Side-chain changes in a minibinder directed at a Sphingopyxis GRAM domain-containing protein

The target was a GRAM domain-containing protein from Sphingopyxis, possibly represented here by a single domain.

Target sequence: MAHDLRPGEQAIDNWTLFYHPPGGGKYNGKLTVTNQRLLYDAKLEASLIGVLTNHVVAGQLAIEKDTITDIEVQRKLFSKKATVTLTDGSRHIFDYGALNIDKCVAAMEAR

The site comprised the target's strand residues Thr16, Leu17, Phe18, Asn28, Lys80, Tyr96 and Gly97 and loop residues Lys26, Leu77, Phe78, Ala98 and Leu99. The binder was a helical protein of 77 residues.

Starting design: DPWAAIKNMSPKEFRKFRTGFAKYLRDNEENLEMTVKALKEIKAAFISYGRKKLFAEFIRFLKGQGSEAVQIFLAQQ

This is the structural model for those sequences.
């Protein structure tokens, strides 16, 4: 599914990984990181657990980079997680499993 | 390097690693792109640390687990 990017917004890269929203649940899908946003598109056939966050737009998670207050990385052998905390205190967890999440985190931090 | 433990992996460490990875495959079976990519990275790591024979044992063990990711990985070799 193509994402609607804004004028002047450019995709940096994307990763297929798990997303854990605030309040619980787990999604399988694709995270696209742009110079302005984190955009997550859940695969319907893989996970249909409801999203419990105010950040869903048109069935798609959108996080403004300007609202990110912290990115904490945990590196277990088979679970590399980036926890993204927003200005509203919500915690959004992106889990790349056994794979190296460092490029994803760098893209989240880039402007 | 997330795979650095492979370099000097003892037989006991190898058994824990393969069991742990088998669990990873089961827990993440819905994301074949991620799990197949992990297998490719692990193969490359075993080769880079001179442990190709140990990778052969690793993949033989995993074949007995019935994972779709392993089947796809093998088909691409």
């Amino acid at each position: 599914m193509a994402h609607d990017l804004r004028p002047g917004e450019q995709a940096i890269d994307n990763w297929t990984l798990f997303y854990h929203p605030p309040g619980g649940g787990k999604y399988n899908g694709k995270l696209t990181v742009t110079n302005q946003r984190l955009l997550y598109d859940a695969k319907l056939e893989a996970s249909l657990i409801g999203v419990l966050t105010n950040h869903v737009v048109a069935g798609q998670l959108a996080i403004e980079k300007d609202t990110i207050t912290d990115i904490e990385v945990q590196r277990k052998l088979f679970s590399k997680k980036a926890t993204v905390t927003l200005t509203d205190g919500s915690r959004h967890i992106f889990d790349y499993g056994a794979l190296n999440i460092d490029k994803c985190v760098a893209a989240m931090e880039a402007r | 390097d997330p795979w650095a433990a492979i370099k000097n992996m003892s037989p006991k460490e190898f058994r824990k690693f393969r069991t742990g990875f088998a669990k990873y495959l089961r827990d993440n079976e819905e994301n074949l792109e991620m799990t197949v990519k992990a297998l490719k990275e692990i193969k490359a790591a075993f080769i880079s640390y001179g442990r190709k024979k140990l990778f052969a044992e690793f993949i033989r063990f995993l074949k007995g687990q019935g994972s779709e990711a392993v089947q796809i990985f093998l088909a691409q070799q």

Complexes of target and binder were modelled, so all structures and binding outcomes below are predictions, not measurements. Each mutant was built on and compared with the template, meaning the best design up to that point.

Owing to P2E, the complex was predicted to strengthen. Pro2, in the binder's N-terminal loop, had only grazed the target's Leu77, whereas Glu2 lay against the target's Lys80 and Asn100 and hydrogen-bonded to the latter. A longer, polar side chain probably suited this polar edge of the site. The mutant became the template.

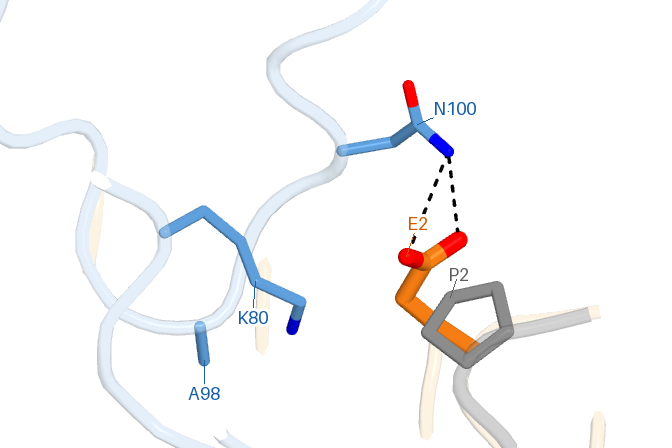
P2E beside the target's Lys80, Ala98 and Asn100, with the old side chain gray, the new one orange and target residues blue. Each close-up shows one of several predicted models, with close polar atoms joined by dashes; some don't hold up in repeat predictions, and the text doesn't count them.

The binder with Y24I was predicted to underperform the template by a wide margin. Tyr24, in helix 2, had rested against the target's Phe78, Gly97 and Ala98 and hydrogen-bonded to the Ala98 backbone. Isoleucine has neither the ring nor the hydroxyl, and the mutant could not be placed reliably on the target.

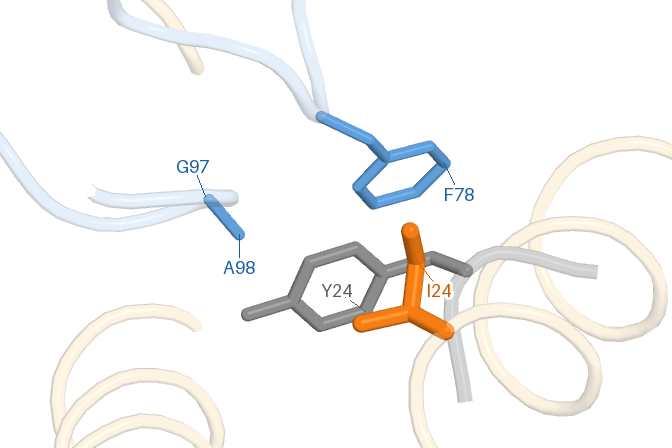
Y24I with the target's Phe78, Gly97 and Ala98.

The E33F mutant was expected to bind about as well as the template. In helix 3, the hydrogen bond from Glu33 to the target's Thr16 gave way to nonpolar contact with the same residue. The two interactions seemed to be of similar value, and Glu33 was retained.

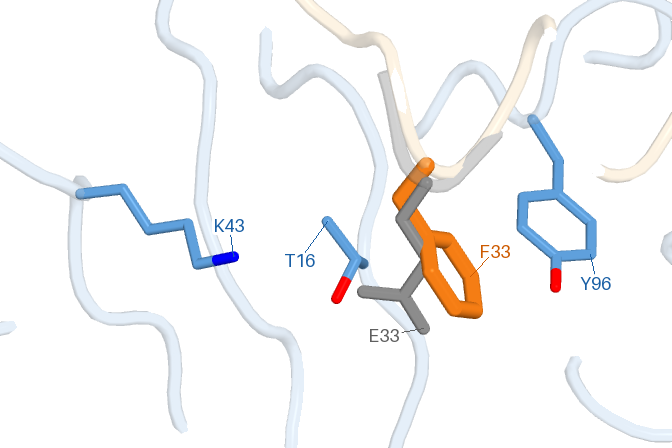
E33F with the target's Thr16, Lys43 and Tyr96.

With K37Y, the modelled complex weakened. Tyr37, in helix 3, leaned on the target's Leu99 as the lysine had. The binder's Glu41 gained contact with that leucine while its Met34 lost it, suggesting that the rigid ring disturbed packing that the flexible lysine allowed. The change was dropped.

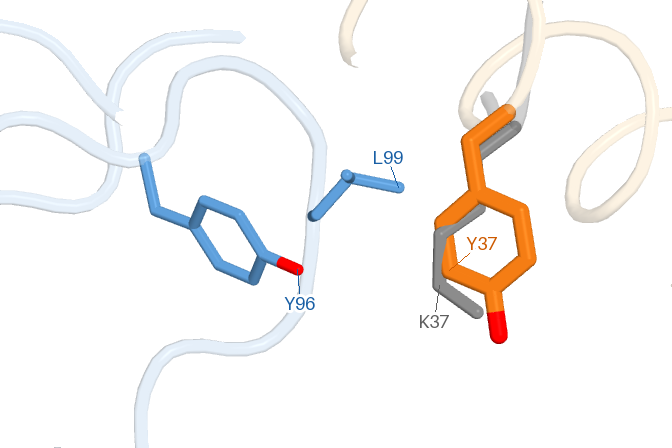
K37Y with the target's Tyr96 and Leu99.

The binder with A38S was predicted to outbind the template. Both alanine and serine made only slight contact from helix 3 with the target's Ala98 and Leu99. Elsewhere, the binder's Asn31 gained a hydrogen bond to the target's Thr16 backbone and Glu41 met the target's Leu99, while Glu30 lost its salt bridge to the target's Lys26. Any benefit was probably indirect, through a small shift in the binder's seating. Ser38 was carried forward.

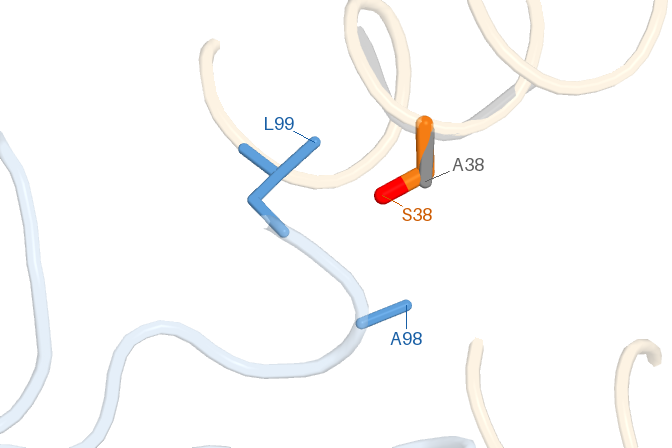
A38S with the target's Ala98 and Leu99.

The E2Q mutant was expected to bind much as the template did. Glu2 had hydrogen-bonded to the target's Asn100; Gln2 bonded instead to the target's Lys80 and Ala98 backbone. Polar reach therefore appeared to matter more than negative charge. The template kept Glu2.

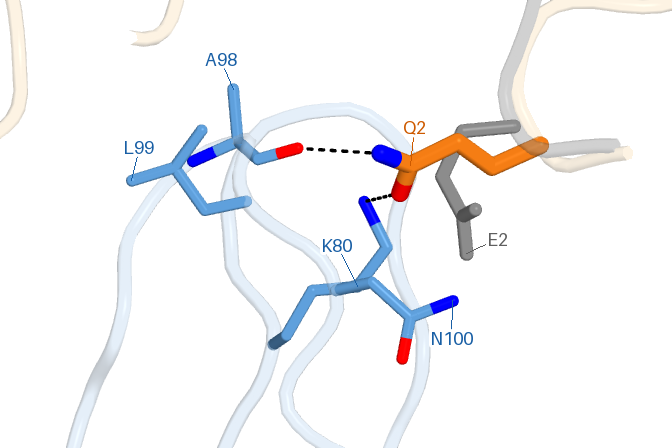
E2Q with the target's Lys80, Ala98, Leu99 and Asn100.

As a result of Y24F, the predicted complex weakened greatly. The phenylalanine ring still covered the target's Phe78, Gly97 and Ala98, but the hydrogen bond to the Ala98 backbone was gone. Since the two side chains differ only by a hydroxyl, that bond was very probably central to the role of Tyr24.

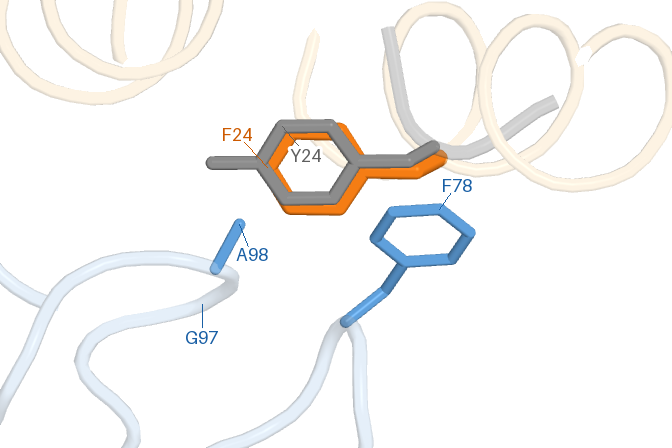
Y24F with the target's Phe78, Gly97 and Ala98.

The binder with Y24W fell far short of the template in predicted binding. Tryptophan touched the same target residues as tyrosine but hydrogen-bonded to the backbone of Phe78 instead of Ala98, and the binder's Asn31 lost its bond to the target's Thr16 backbone. An aromatic donor was apparently insufficient when its geometry differed.

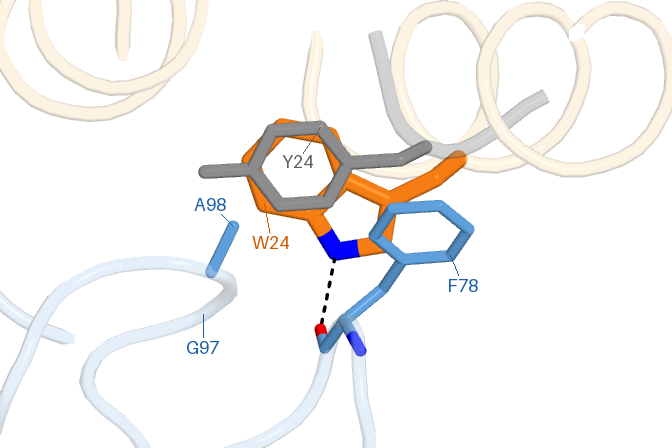
Y24W with the target's Phe78, Gly97 and Ala98.

The F17L mutant was predicted to bind more avidly than the template. Phe17, in helix 2, had pressed against the target's Leu77 and Phe78, whereas leucine merely brushed Phe78. The binder's Glu2 also lost its interactions with the target's Asn100, and Trp3 its contact with the target's Phe78. These losses did not explain the improvement, but the mutant became the template.

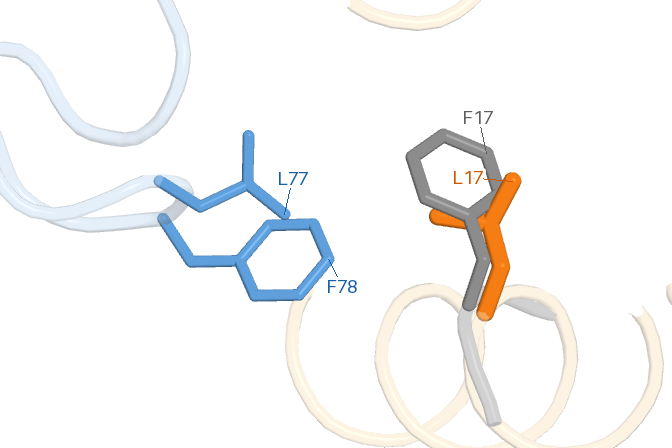
F17L with the target's Leu77 and Phe78.

Owing to E30D, the complex was predicted to weaken. Glu30, in the loop between helices 2 and 3, had lain against the target's Phe18 and Asn28, with its backbone hydrogen-bonded to that asparagine. Aspartate kept the bond and the Phe18 contact but no longer packed against the asparagine. The binder also lost the salt bridge from Glu2 to the target's Lys80 and the bond from Asn31 to the target's Thr16 backbone. The shorter side chain may have unsettled the interface, and it was not kept.

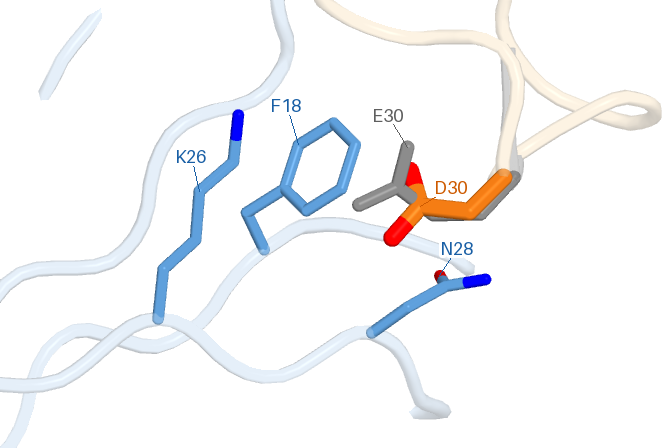
E30D with the target's Phe18, Lys26 and Asn28.

The binder with I47K was computed to bind far less well than the template. Ile47, in helix 3, had no persistent contact with the target, yet the mutant yielded no dependable complex. Interface contacts could not account for this; a charge replacing a hydrophobic side chain may have disrupted the binder's own fold.

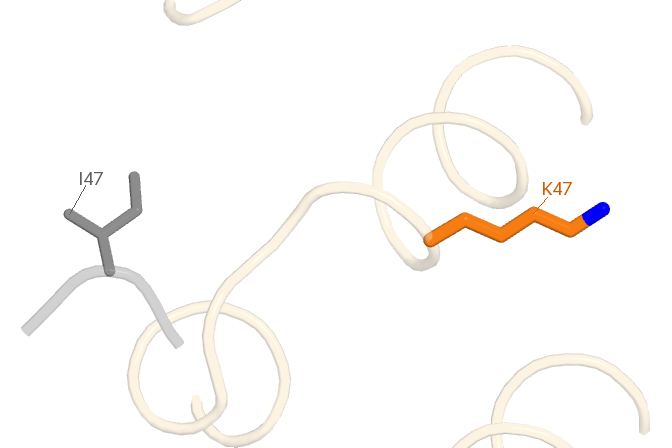
I47K laid onto the earlier design's pose, with no target residue close enough to be drawn.

The E30T+S38W mutant was expected to bind far less avidly than the template, and its position on the target was uncertain. Threonine shortened the loop residue facing the target's Phe18 and Asn28, while tryptophan added bulk where serine had just reached the target's Ala98 and Leu99. Either could have been responsible, and both were discarded.

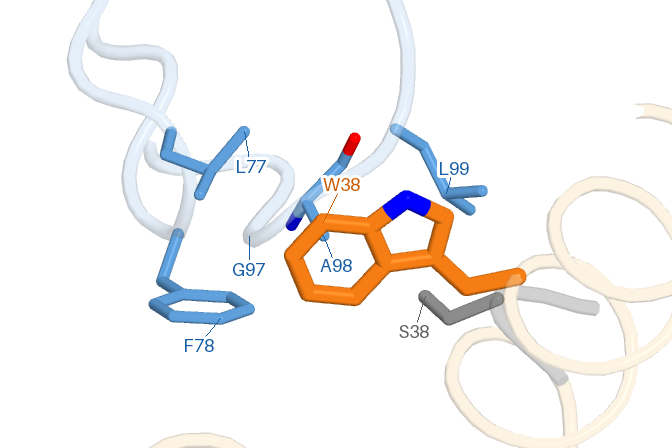
S38W laid onto the earlier design's pose, with the target's Leu77, Phe78, Gly97, Ala98 and Leu99.

With A5F+G20E, the modelled complex strengthened. Ala5, in helix 1, had made no lasting contact, but Phe5 settled against the target's Leu77. In helix 2, Glu20 lay along the target's Phe78, which glycine had scarcely reached. Fuller coverage of this hydrophobic loop was a plausible cause, and glutamate also favors a helix more than glycine does. Both changes entered the template, their separate contributions unknown.

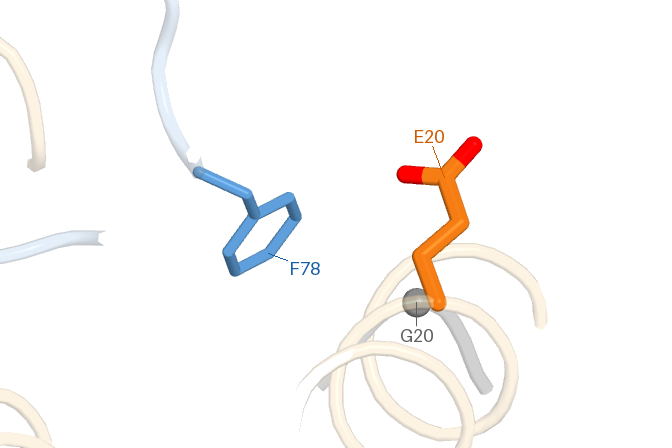
G20E with the target's Phe78.

The binder with E30D, built on this new template, was predicted to underperform it. Aspartate preserved the backbone hydrogen bond to the target's Asn28 but gave up packing against both that residue and the target's Phe18. A second decline with the charge unchanged pointed to side-chain length, and Glu30 stayed.

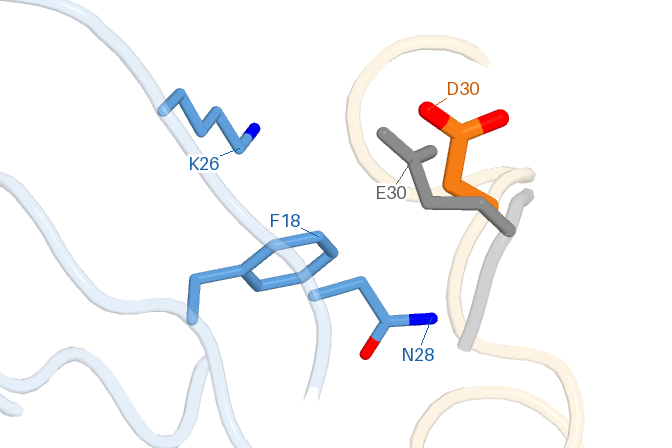
E30D on the later template, with the target's Phe18, Lys26 and Asn28.

The Y24L mutant was expected to bind much less avidly than the template. Leucine kept contact with the target's Phe78 but lost Gly97, Ala98 and the backbone hydrogen bond. Hydrophobicity alone seemed unable to replace tyrosine's reach and hydroxyl.

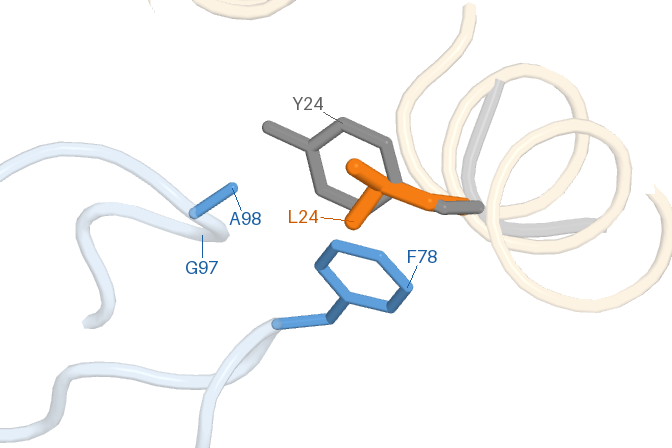
Y24L with the target's Phe78, Gly97 and Ala98.

After F5Y, the predicted complex remained about as strong as before. Tyr5 only skimmed the target's Leu77, against which Phe5 had packed, suggesting that the closeness of this contact mattered little. Phe5 was retained.

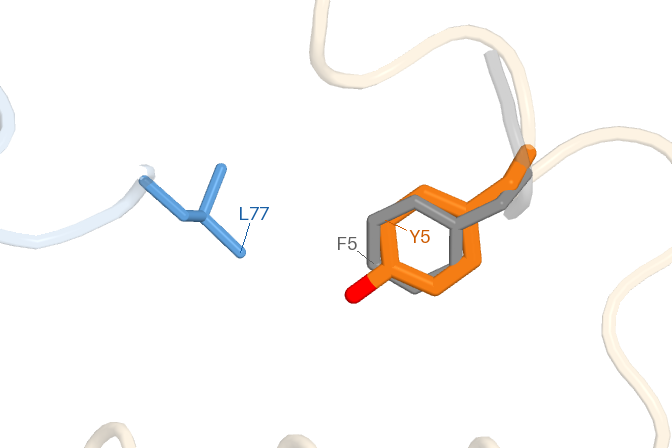
F5Y with the target's Leu77.

The binder with Y24T+M34V was predicted to fall far behind the template, and no reliable arrangement of the complex emerged. Threonine was too short to reproduce the contacts of Tyr24. Valine replaced the helix 3 methionine that had spanned the target's Phe18, Tyr96, Gly97 and Leu99. Because losing Tyr24 had been so costly by itself, the effect of M34V could not be judged.

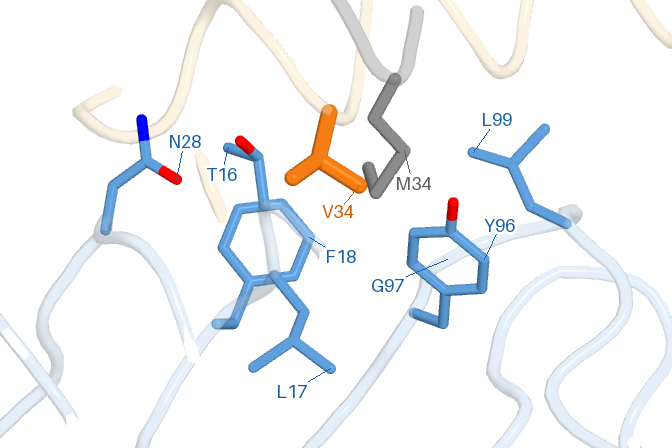
M34V with the target's Thr16, Leu17, Phe18, Asn28, Tyr96, Gly97 and Leu99.

The L17M mutant was predicted to bind less avidly than the template. Methionine, like leucine, made only marginal contact with the target's Phe78, so the contacts did not explain the decline. Leucine, now preferred over both phenylalanine and methionine, may have fitted better within the binder itself, and it remained.

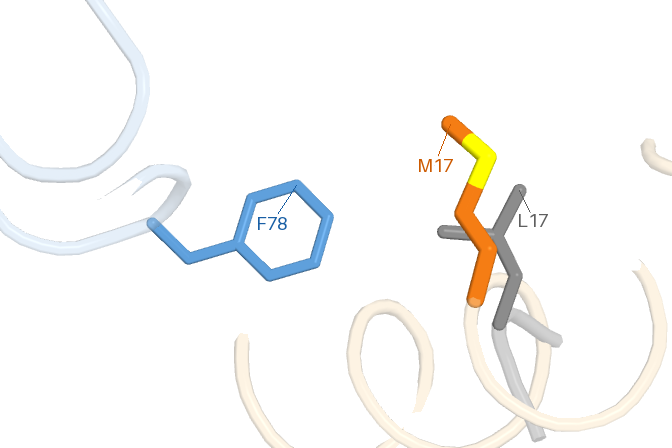
L17M with the target's Phe78.

With E30Q, the modelled complex held about as well as before. Gln30 kept both the backbone hydrogen bond to the target's Asn28 and the packing against it, though not the contact with the target's Phe18. Set beside the aspartate mutants, this suggested that reaching that asparagine mattered more than carrying a charge. The template was unchanged.

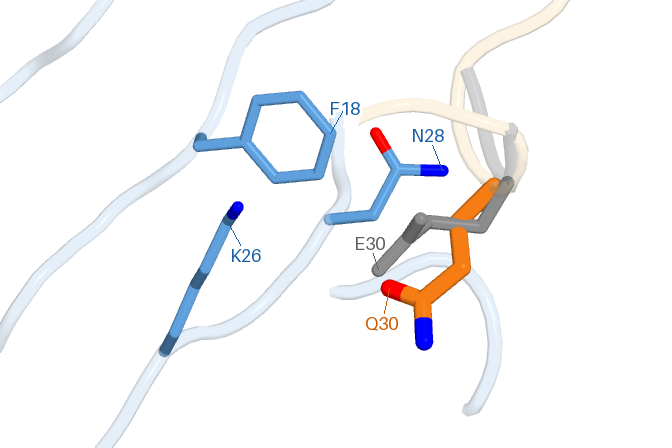
E30Q with the target's Phe18, Lys26 and Asn28.

The best design overall carried P2E+A5F+F17L+G20E+A38S. It was predicted to bind far better than the starting design, with a confidently modelled interface.

Final design: DEWAFIKNMSPKEFRKLRTEFAKYLRDNEENLEMTVKSLKEIKAAFISYGRKKLFAEFIRFLKGQGSEAVQIFLAQQ

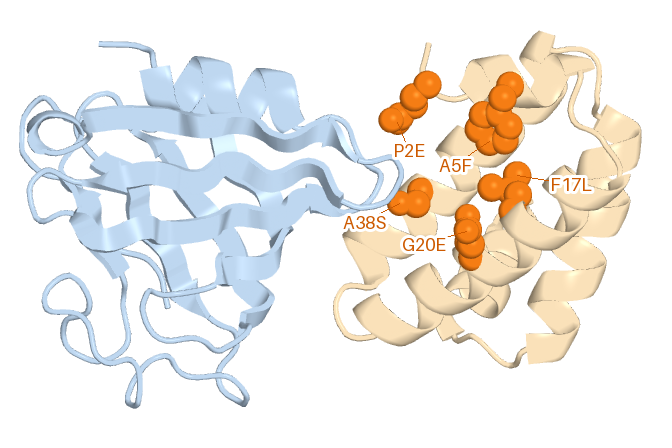
The whole final complex, with the target pale blue, the binder pale orange and side chains differing from the start as orange spheres.

Above all, the predictions favored tyrosine at binder position 24, with its ring against the target's Phe78, Gly97 and Ala98 and its hydroxyl bonded to the Ala98 backbone. They also favored covering the target's hydrophobic loop, where the binder's Trp3 and an aromatic residue at position 5 met Leu77, and its Glu20 and Phe21 met Phe78. A long polar residue, glutamate or glutamine, suited position 2 near the target's Lys80 and position 30 against the target's Asn28.

The binder's Asn31 hydrogen-bonded to the target's Thr16 and Asn28, and its Met34 lay across the target's Phe18, Tyr96, Gly97 and Leu99, although neither was changed alone. The models preferred lysine to tyrosine at position 37 beside the target's Leu99, serine at 38 and leucine at 17, while position 33 accepted glutamate or phenylalanine. They disfavored every tested replacement of Tyr24, aspartate at 30, methionine at 17, lysine in place of Ile47, and the combination of threonine at 30 with tryptophan at 38.